The target is an ABM domain-containing protein from Pseudoalteromonas.

Target sequence: MSTNYVEIATFKLANGVTEADFLEQNEHFMAYIKAQPGLLYRSVSKHADSGVYTDLVYWNTLDDAKRVQAAFEHEPVCQQFAALIDKDSLSLALTEVVAQTPCSE

Starting minibinder sequence: NVLEELRQNPRLRGTVEILERKLREGDFDGAEAYLDNVEDVSREQDTEMAREVLAGLELMFEVLAEARAAQ

Predicted structure:
């Protein structure tokens, strides 16, 4: 059985980037990531008081996650998404899923 | 116009969309900060894509400067 991985990114938006800007470009990135082999689930949430966003992406395998991480060097949609993020605020972890609730459907 | 031409390039489309929104809103300082961020990200890479983005940014900074001067 393959071990699932979750990529956890936390960040603030870069100077000059509003939530509206972010959500608009997130639609392009969402279309890209939904097409990637091994994607299980993604959500982006926001802590209203701090303005910190959390992007959670569940992958079927470690290789699936690493392939998409590498895409940021050559995929325009990935580069455009990365430019929305304050790089000094970014925390990124790729962690092994050791327990999770069953997806009901 | 220049932004319409740049919008046809997939490597620049997202950047143009954000710039256009900020110009419509009159947020020239936000537009400048955003384009600076895109420039910084692009300068960290030594790729043909990054060079193409940097060339497009040069034109977008000119558009921003013209929009500022018109206010």
């Amino acid at each position: 059985m393959s071990t699932n991985y979750v990529e956890i990114a936390t960040f603030k938006l870069a100077n000059g980037v509003t939530e509206a800007d972010f959500l608009e470009q997130n639609e392009h990135f969402m279309a890209y990531i939904k097409a990637q082999p091994g994607l299980l689930y993604r959500s982006v949430s926001k802590h209203a008081d701090s303005g910190v966003y959390t992007d959670l992406v569940y992958w079927n395998t470690l290789d699936d996650a690493k392939r998409v991480q590498a895409a940021f060097e050559h995929e325009p949609v990935c580069q455009q998404f990365a430019a929305l993020i304050d790089k000094d605020s970014l925390s990124l972890a790729l962690t092994e899923v050791v327990a999770q609730t069953p997806c009901s459907e | 116009n220049v932004l319409e031409e740049l919008r046809q390039n997939p490597r620049l489309r997202g950047t143009v969309e954000i710039l256009e929104r900020k110009l419509r809103e009159g947020d020239f300082d936000g537009a400048e900060a955003y384009l600076d961020n895109v420039e910084d990200v692009s300068r960290e890479q030594d790729t043909e894509m990054a060079r193409e983005v940097l060339a497009g940014l040069e034109l977008m900074f000119e558009v921003l400067a013209e929009a500022r001067a018109a206010q």

Every structure and binding outcome described here comes from computation, not from experimental measurement.

Q: V41, in the binder's third helix, rests against target A83. Does V41F cost us anything in predicted binding?

A: No, predicted binding rises greatly, and V41F is carried forward. F41 keeps the contact with target A83 and adds Q79 and A82 on the same helix. The ring probably covers surface that valine is too short to reach.

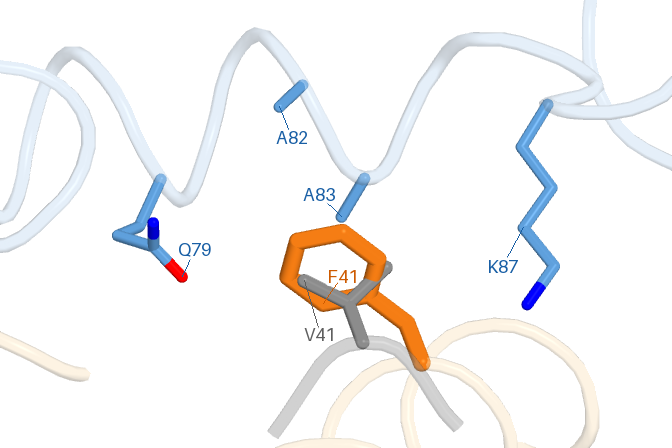
V41F beside target Q79, A82, A83 and K87, with the old side chain gray, the new one orange and target residues blue. Here and below, any dashes link polar atoms that lie close in one sampled model; some don't hold up in repeat predictions, and the text doesn't count them.

Q: M49, in the binder's fourth helix, lies against target H74, P76 and Q79. Is predicted binding worse or better with M49Y?

A: Worse than the best design so far, so methionine stays. Y49 touches target H74 and Q79 and hydrogen-bonds to the H74 backbone, but loses P76. A flexible chain may follow this surface better than a rigid ring.

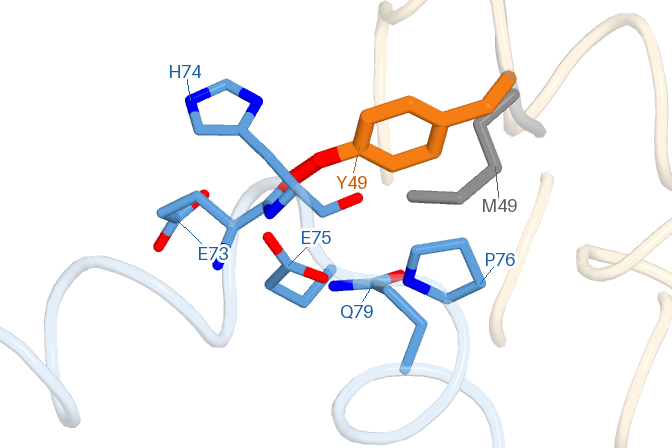
M49Y with target H74, P76 and Q79.

Q: E17, in the binder's second helix, hydrogen-bonds to target Q25 and H28, close to the like-charged E24. What is the verdict on E17D: tighter, looser or the same modelled binding?

A: Looser in the model, and the substitution is dropped. D17 only grazes target E24 and H28, while binder I18, K22 and A33 also lose contacts. Aspartate keeps the charge but, being a carbon shorter, seems unable to make the hydrogen bonds.

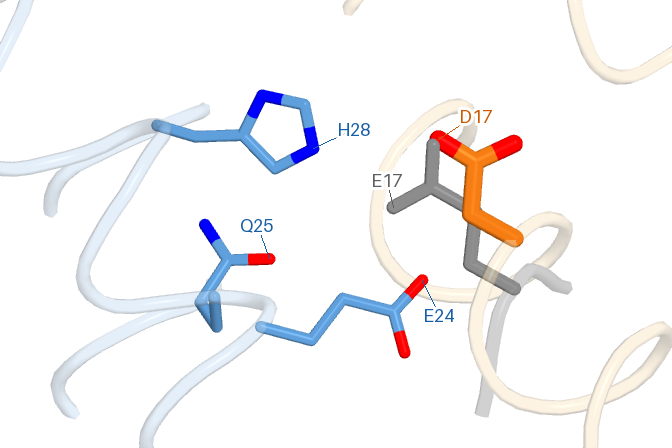
E17D with target E24, Q25 and H28.

Q: Binder I18, also in the second helix, sits against target D21 and Q25. What is the expected binding outcome of I18L relative to the best design so far?

A: Likely much impaired, so isoleucine stays. L18 touches the same residues, but binder G14 loses its backbone hydrogen bond to target Q80, and binder F41 loses target A83. Moving the side chain's branch point may shift how the whole binder sits.

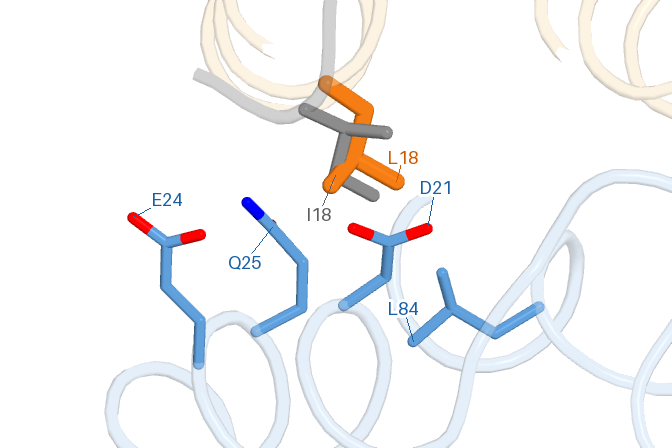
I18L among target D21, E24, Q25 and L84.

Q: Y34, in the binder's third helix, contacts target loop residues G16 and V17. Say we introduce Y34F: gain, loss or no real change in predicted binding?

A: A predicted gain, and Y34F joins V41F in the best design so far. F34 now meets target L84, and binder R21 picks up target A20, although binder R11 loses a backbone hydrogen bond to target Q80 and binder E17 and I18 lose target Q25. Without its hydroxyl, the ring may settle more easily beside the nonpolar leucine.

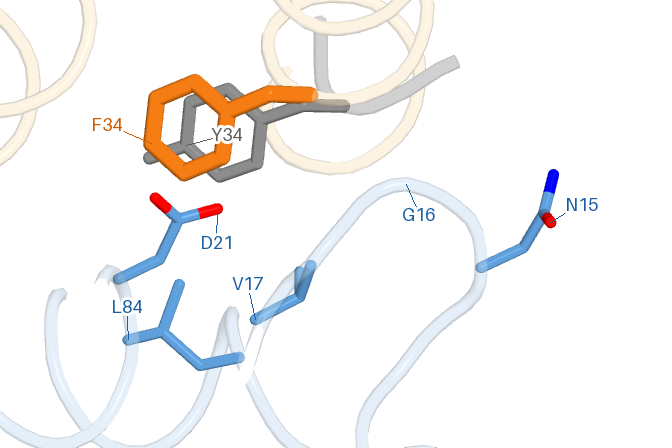
Y34F with target G16, V17 and L84.

Q: Binder F41 covers target Q79, A82 and A83. Does F41W cost us anything in modelled binding?

A: Yes, much modelled binding is lost, and F41 stays. W41 leaves target Q79, touches A82, A83, I85 and K87, and hydrogen-bonds to the backbone of A82 and I85. Other binder residues gain contacts too, so the contacts do not readily explain the loss. The larger ring may simply fit awkwardly.

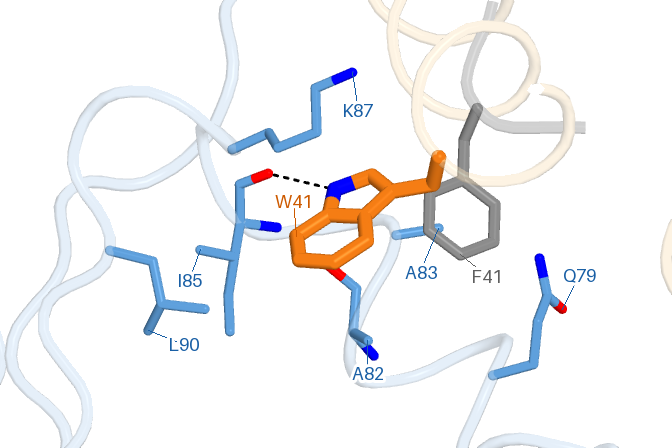
F41W with target Q79, A82, A83, I85 and K87.

Q: R21, in the binder's second helix, leans on target A20 and forms salt bridges with D21 and E24. Is predicted binding worse or better with R21L?

A: Far worse by prediction, so R21 stays. The variant cannot be placed reliably on the target. Leucine has no charge to offer the acidic pair, which suggests that the salt bridges anchor the binder.

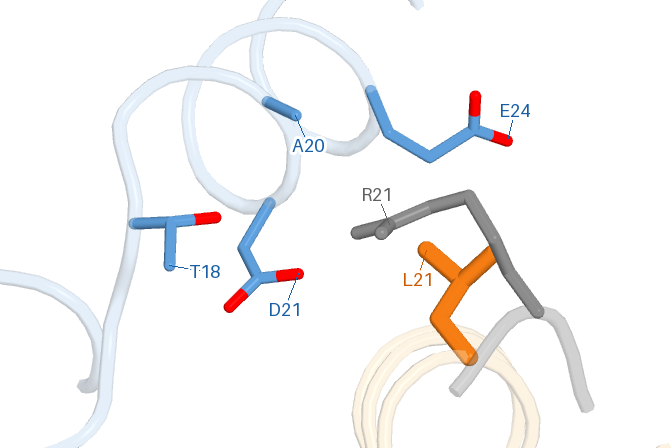
R21L near target A20, D21 and E24.

Q: N37, in the binder's third helix, hydrogen-bonds to the backbone of target A83. With N37S, is the verdict tighter, looser or the same predicted binding?

A: About the same in the prediction, and the substitution is not kept. S37 bonds to the backbone of target N15 instead, so one small polar contact apparently substitutes for another.

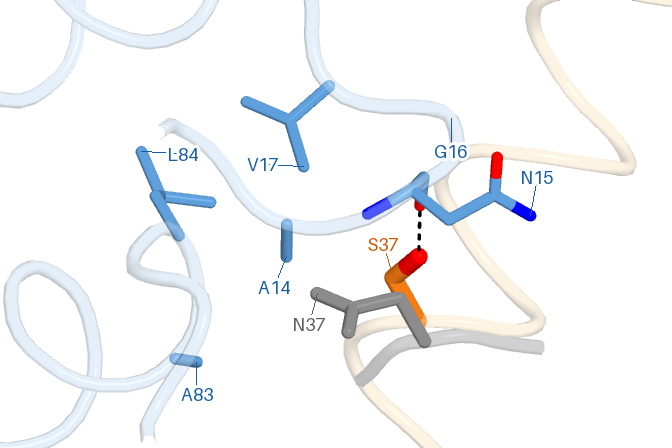
N37S with target N15, V17, A83 and L84.

Q: R11, in the loop before the binder's second helix, touches target P76. How is R11M expected to bind relative to the best design so far?

A: Likely less well, so arginine stays. M11 still touches target P76. Elsewhere, binder E17, I18 and K22 gain contacts, while binder R21 loses target A20 and binder F34 loses target L84. A small shift of the interface may be responsible, since the local contact gives no explanation.

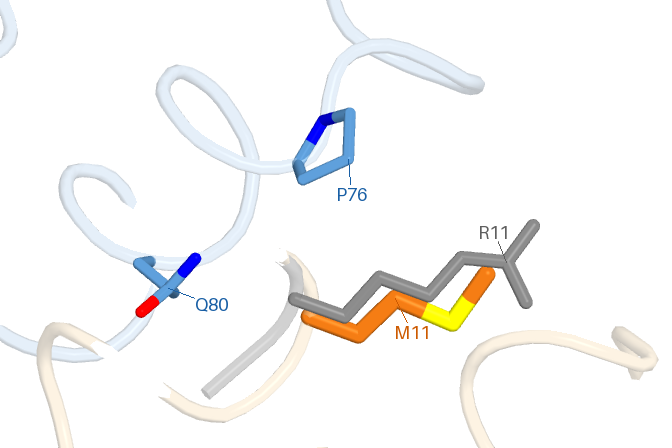
R11M beside target P76 and Q80.

Q: E44, in the binder's third helix, forms a salt bridge with target K87. Suppose this round brings E44Y: gain, loss or no real change in computed binding?

A: No real change is computed, and E44 remains. Y44 lies against target K87, and binder N37 gains contact with target V17. Either the salt bridge contributes little or the new packing makes up for it.

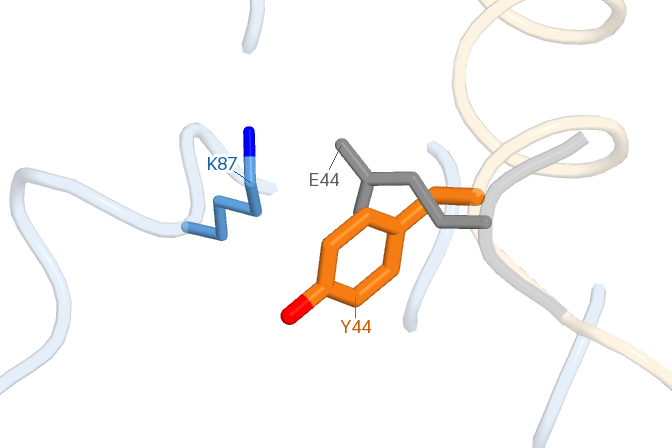
E44Y beside target K87.

Q: Binder N37 still has its hydrogen bond to the backbone of target A83. Does N37L cost us any predicted binding?

A: Yes, the predicted loss is large, and the substitution is discarded. L37 touches target A14, and binder R11 regains its backbone bond to target Q80. Unlike asparagine or serine, leucine's side chain cannot hydrogen-bond, so it may cover target backbone groups without satisfying them.

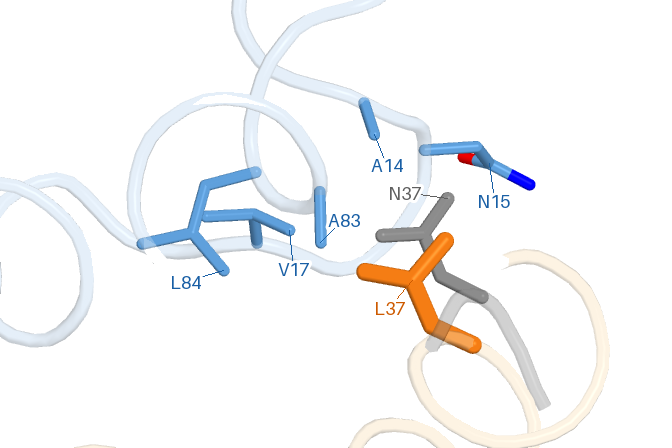
N37L with target A14, V17 and A83.

Q: Binder F41 lies across target Q79, A82 and A83. Is modelled binding worse or better with F41Y?

A: Far worse in the model, so phenylalanine stays. Y41 keeps those contacts and adds a hydrogen bond to target Q79, but binder R21 loses target A20 and binder F34 loses target L84. Accommodating the hydroxyl may pull the rest of the interface out of position.

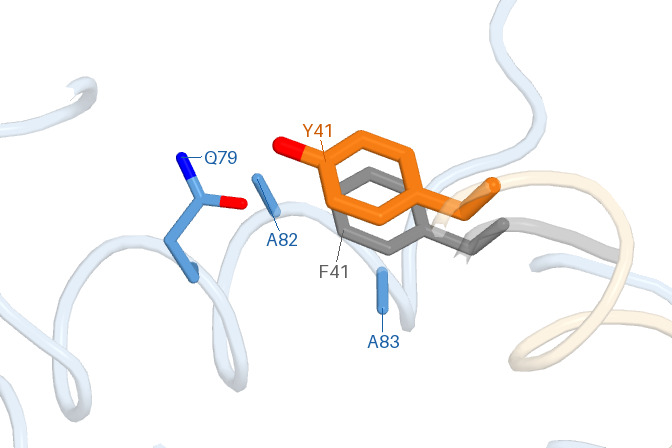
F41Y against target Q79, A82 and A83.

Q: Binder N37 reaches the target through its hydrogen bond to the A83 backbone. What is the verdict on N37R: tighter, looser or the same predicted binding?

A: Tighter by prediction, making V41F/Y34F/N37R the best design so far. R37 runs along target A14 and V17 and hydrogen-bonds to the backbone of A83 and I85. Binder R11 regains its backbone bond to target Q80, while binder F34 eases off target L84. Arginine seems to supply both packing from its long stem and hydrogen bonds from its tip, a combination the other residues tried here lack.

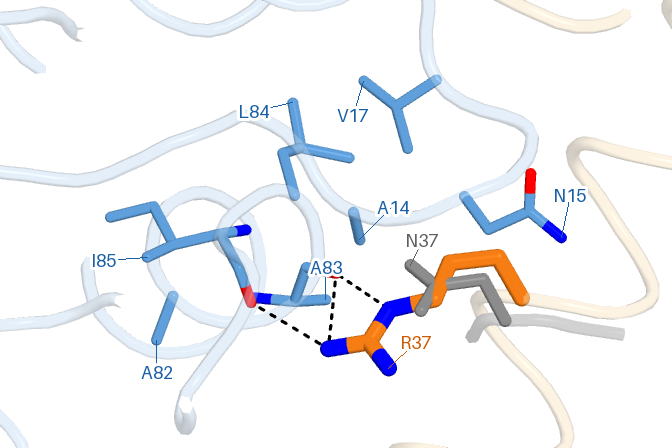
N37R among target A14, V17, A83 and I85.

Q: Binder R21 contacts target A20 and pairs with the charges of D21 and E24. What binding outcome is expected for R21I relative to the best design so far?

A: Likely severely impaired, and R21 is retained. Modelling finds no dependable bound arrangement. Isoleucine fares as leucine did, which points to the missing charge and reach more than to a particular hydrophobic shape.

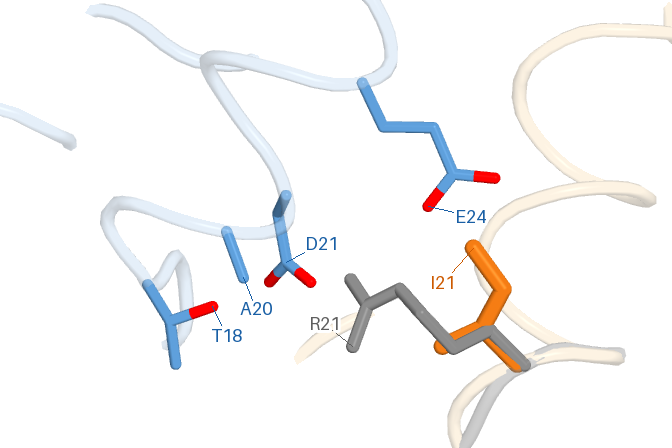
R21I laid onto the earlier design's pose, near target A20, D21 and E24.

Q: The ring of binder F41 sits on target Q79, A82 and A83. Say we make F41S: gain, loss or no real change in predicted binding?

A: A large predicted loss, so F41 stays. The binder's position on the target becomes uncertain. Serine is presumably too small and polar to replace the ring's packing.

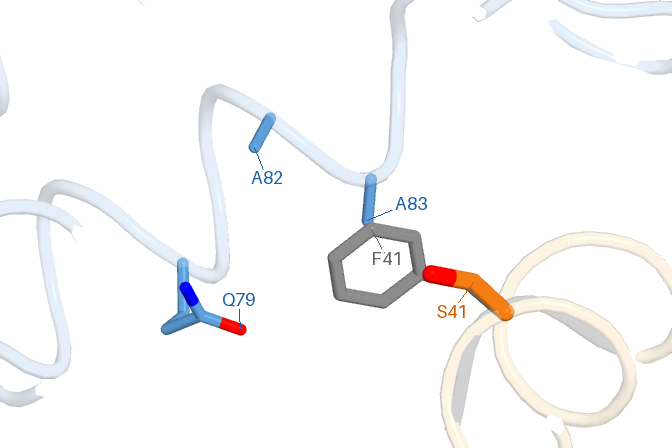
F41S overlaid on the earlier design's pose, with target Q79, A82 and A83.

Q: Binder F34 now only brushes target G16, D21 and L84. Does F34Y, which restores the starting residue, cost us anything in predicted binding?

A: Yes, predicted binding falls sharply, and F34 is kept. No trustworthy complex emerges. Such light contacts do not explain so large an effect, though the direction agrees with the earlier round at this position: the hydroxyl may be hard to accommodate.

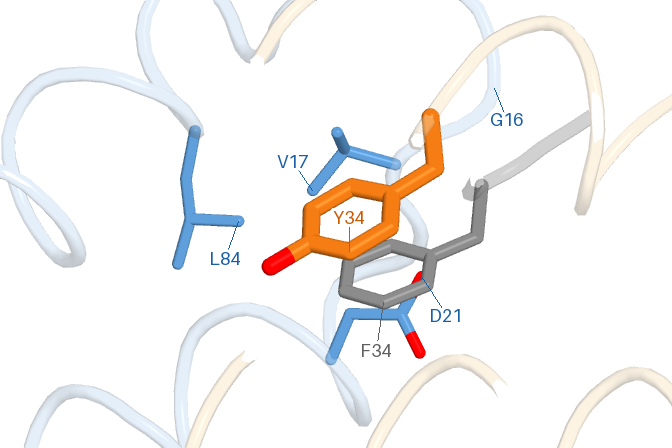
F34Y with target G16, V17, D21 and L84.

Q: Binder F41 spans Q79, A82 and A83 on the target helix. Is computed binding worse or better with F41Q?

A: Far worse as computed, and the substitution is set aside. The variant has no well-defined placement on the target. Glutamine is longer than serine, but its flexible, polar chain probably cannot stand in for a flat nonpolar ring.

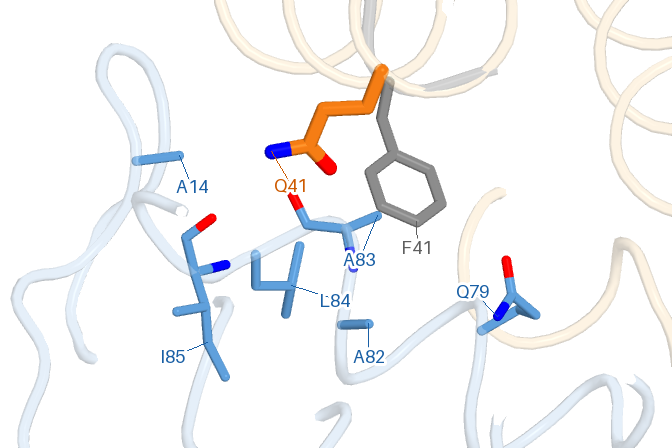
F41Q laid onto the earlier design's pose, with target Q79, A82, A83 and I85.

Q: Binder E17 hydrogen-bonds to target H28 and remains near the negative charge of target E24. Is the verdict on E17R tighter, looser or the same modelled binding?

A: Looser in the model, so glutamate stays. R17 rests against target H28 without the hydrogen bond and forms no salt bridge with target E24. As the aspartate result also suggests, hydrogen bonding seems to matter here, apparently more than relieving the repulsion.

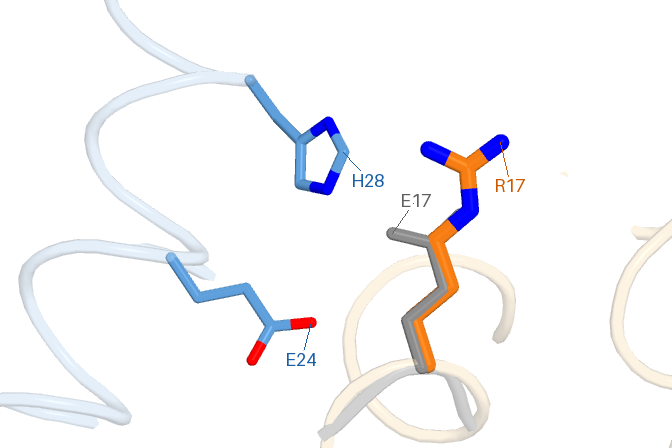
E17R beside target E24 and H28.

Q: Binder M49 nestles against target H74, P76 and Q79. What is the expected binding outcome of M49G relative to the best design so far?

A: Likely impaired, and M49 is retained. G49 makes no lasting contact with the target. Binder P10 comes to touch target P76, but binder R11 loses its backbone bond to target Q80. Removing the side chain probably leaves useful surface uncovered, and glycine may also weaken the helix.

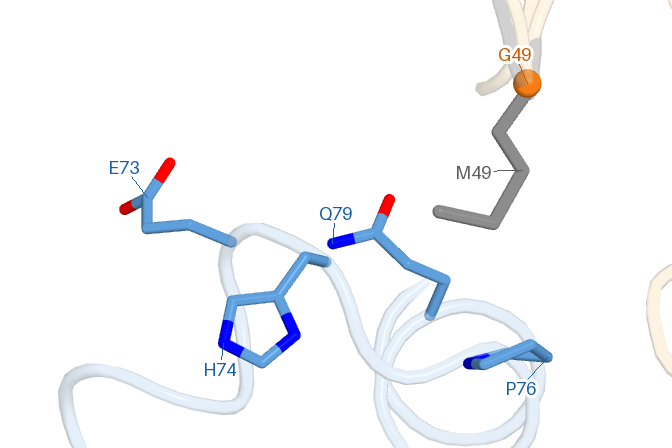
M49G with target H74, P76 and Q79.

The best design overall is V41F/Y34F/N37R. It is predicted to bind far better than the starting design, and its interface is modelled with confidence.

Final sequence: NVLEELRQNPRLRGTVEILERKLREGDFDGAEAFLDRVEDFSREQDTEMAREVLAGLELMFEVLAEARAAQ

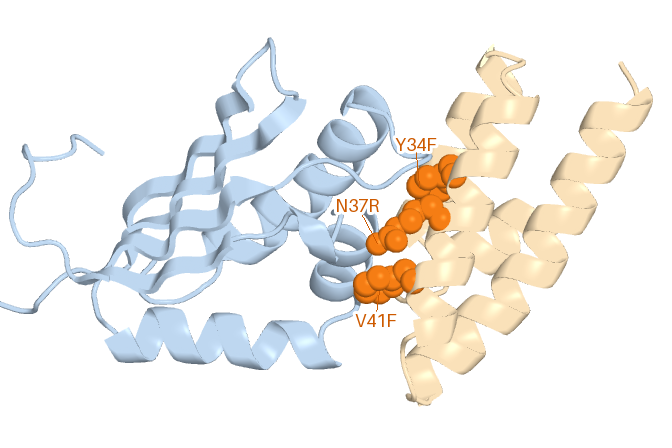
The whole final complex, with the target pale blue, the binder pale orange and the side chains changed by V41F/Y34F/N37R as orange spheres.

On the binder's second helix, the predictions favor charge pairing and precise reach. Arginine at 21 bridges to target D21 and E24, and replacing it with leucine or isoleucine is very costly. Glutamate at 17 hydrogen-bonds to target H28 and does better than aspartate or arginine. Position 18 strongly prefers isoleucine to leucine.

On the third helix, they favor phenylalanine at 41 against target Q79, A82 and A83, where the smaller, larger and more polar residues tried all do far worse. Binder position 37 does best with arginine, which touches target A14 and V17 while bonding to the backbone of A83 and I85; leucine, with no hydrogen bond to offer, is one to avoid. Binder position 34 prefers a ring without the hydroxyl, while 44 accepts glutamate or tyrosine.

Around target P76, the predictions favor keeping the binder's R11 over methionine, and its flexible M49 over tyrosine or glycine. They also caution against choosing a residue just because it adds a hydrogen bond: binder W41, Y41 and Y49 all do so, yet each lowers predicted binding.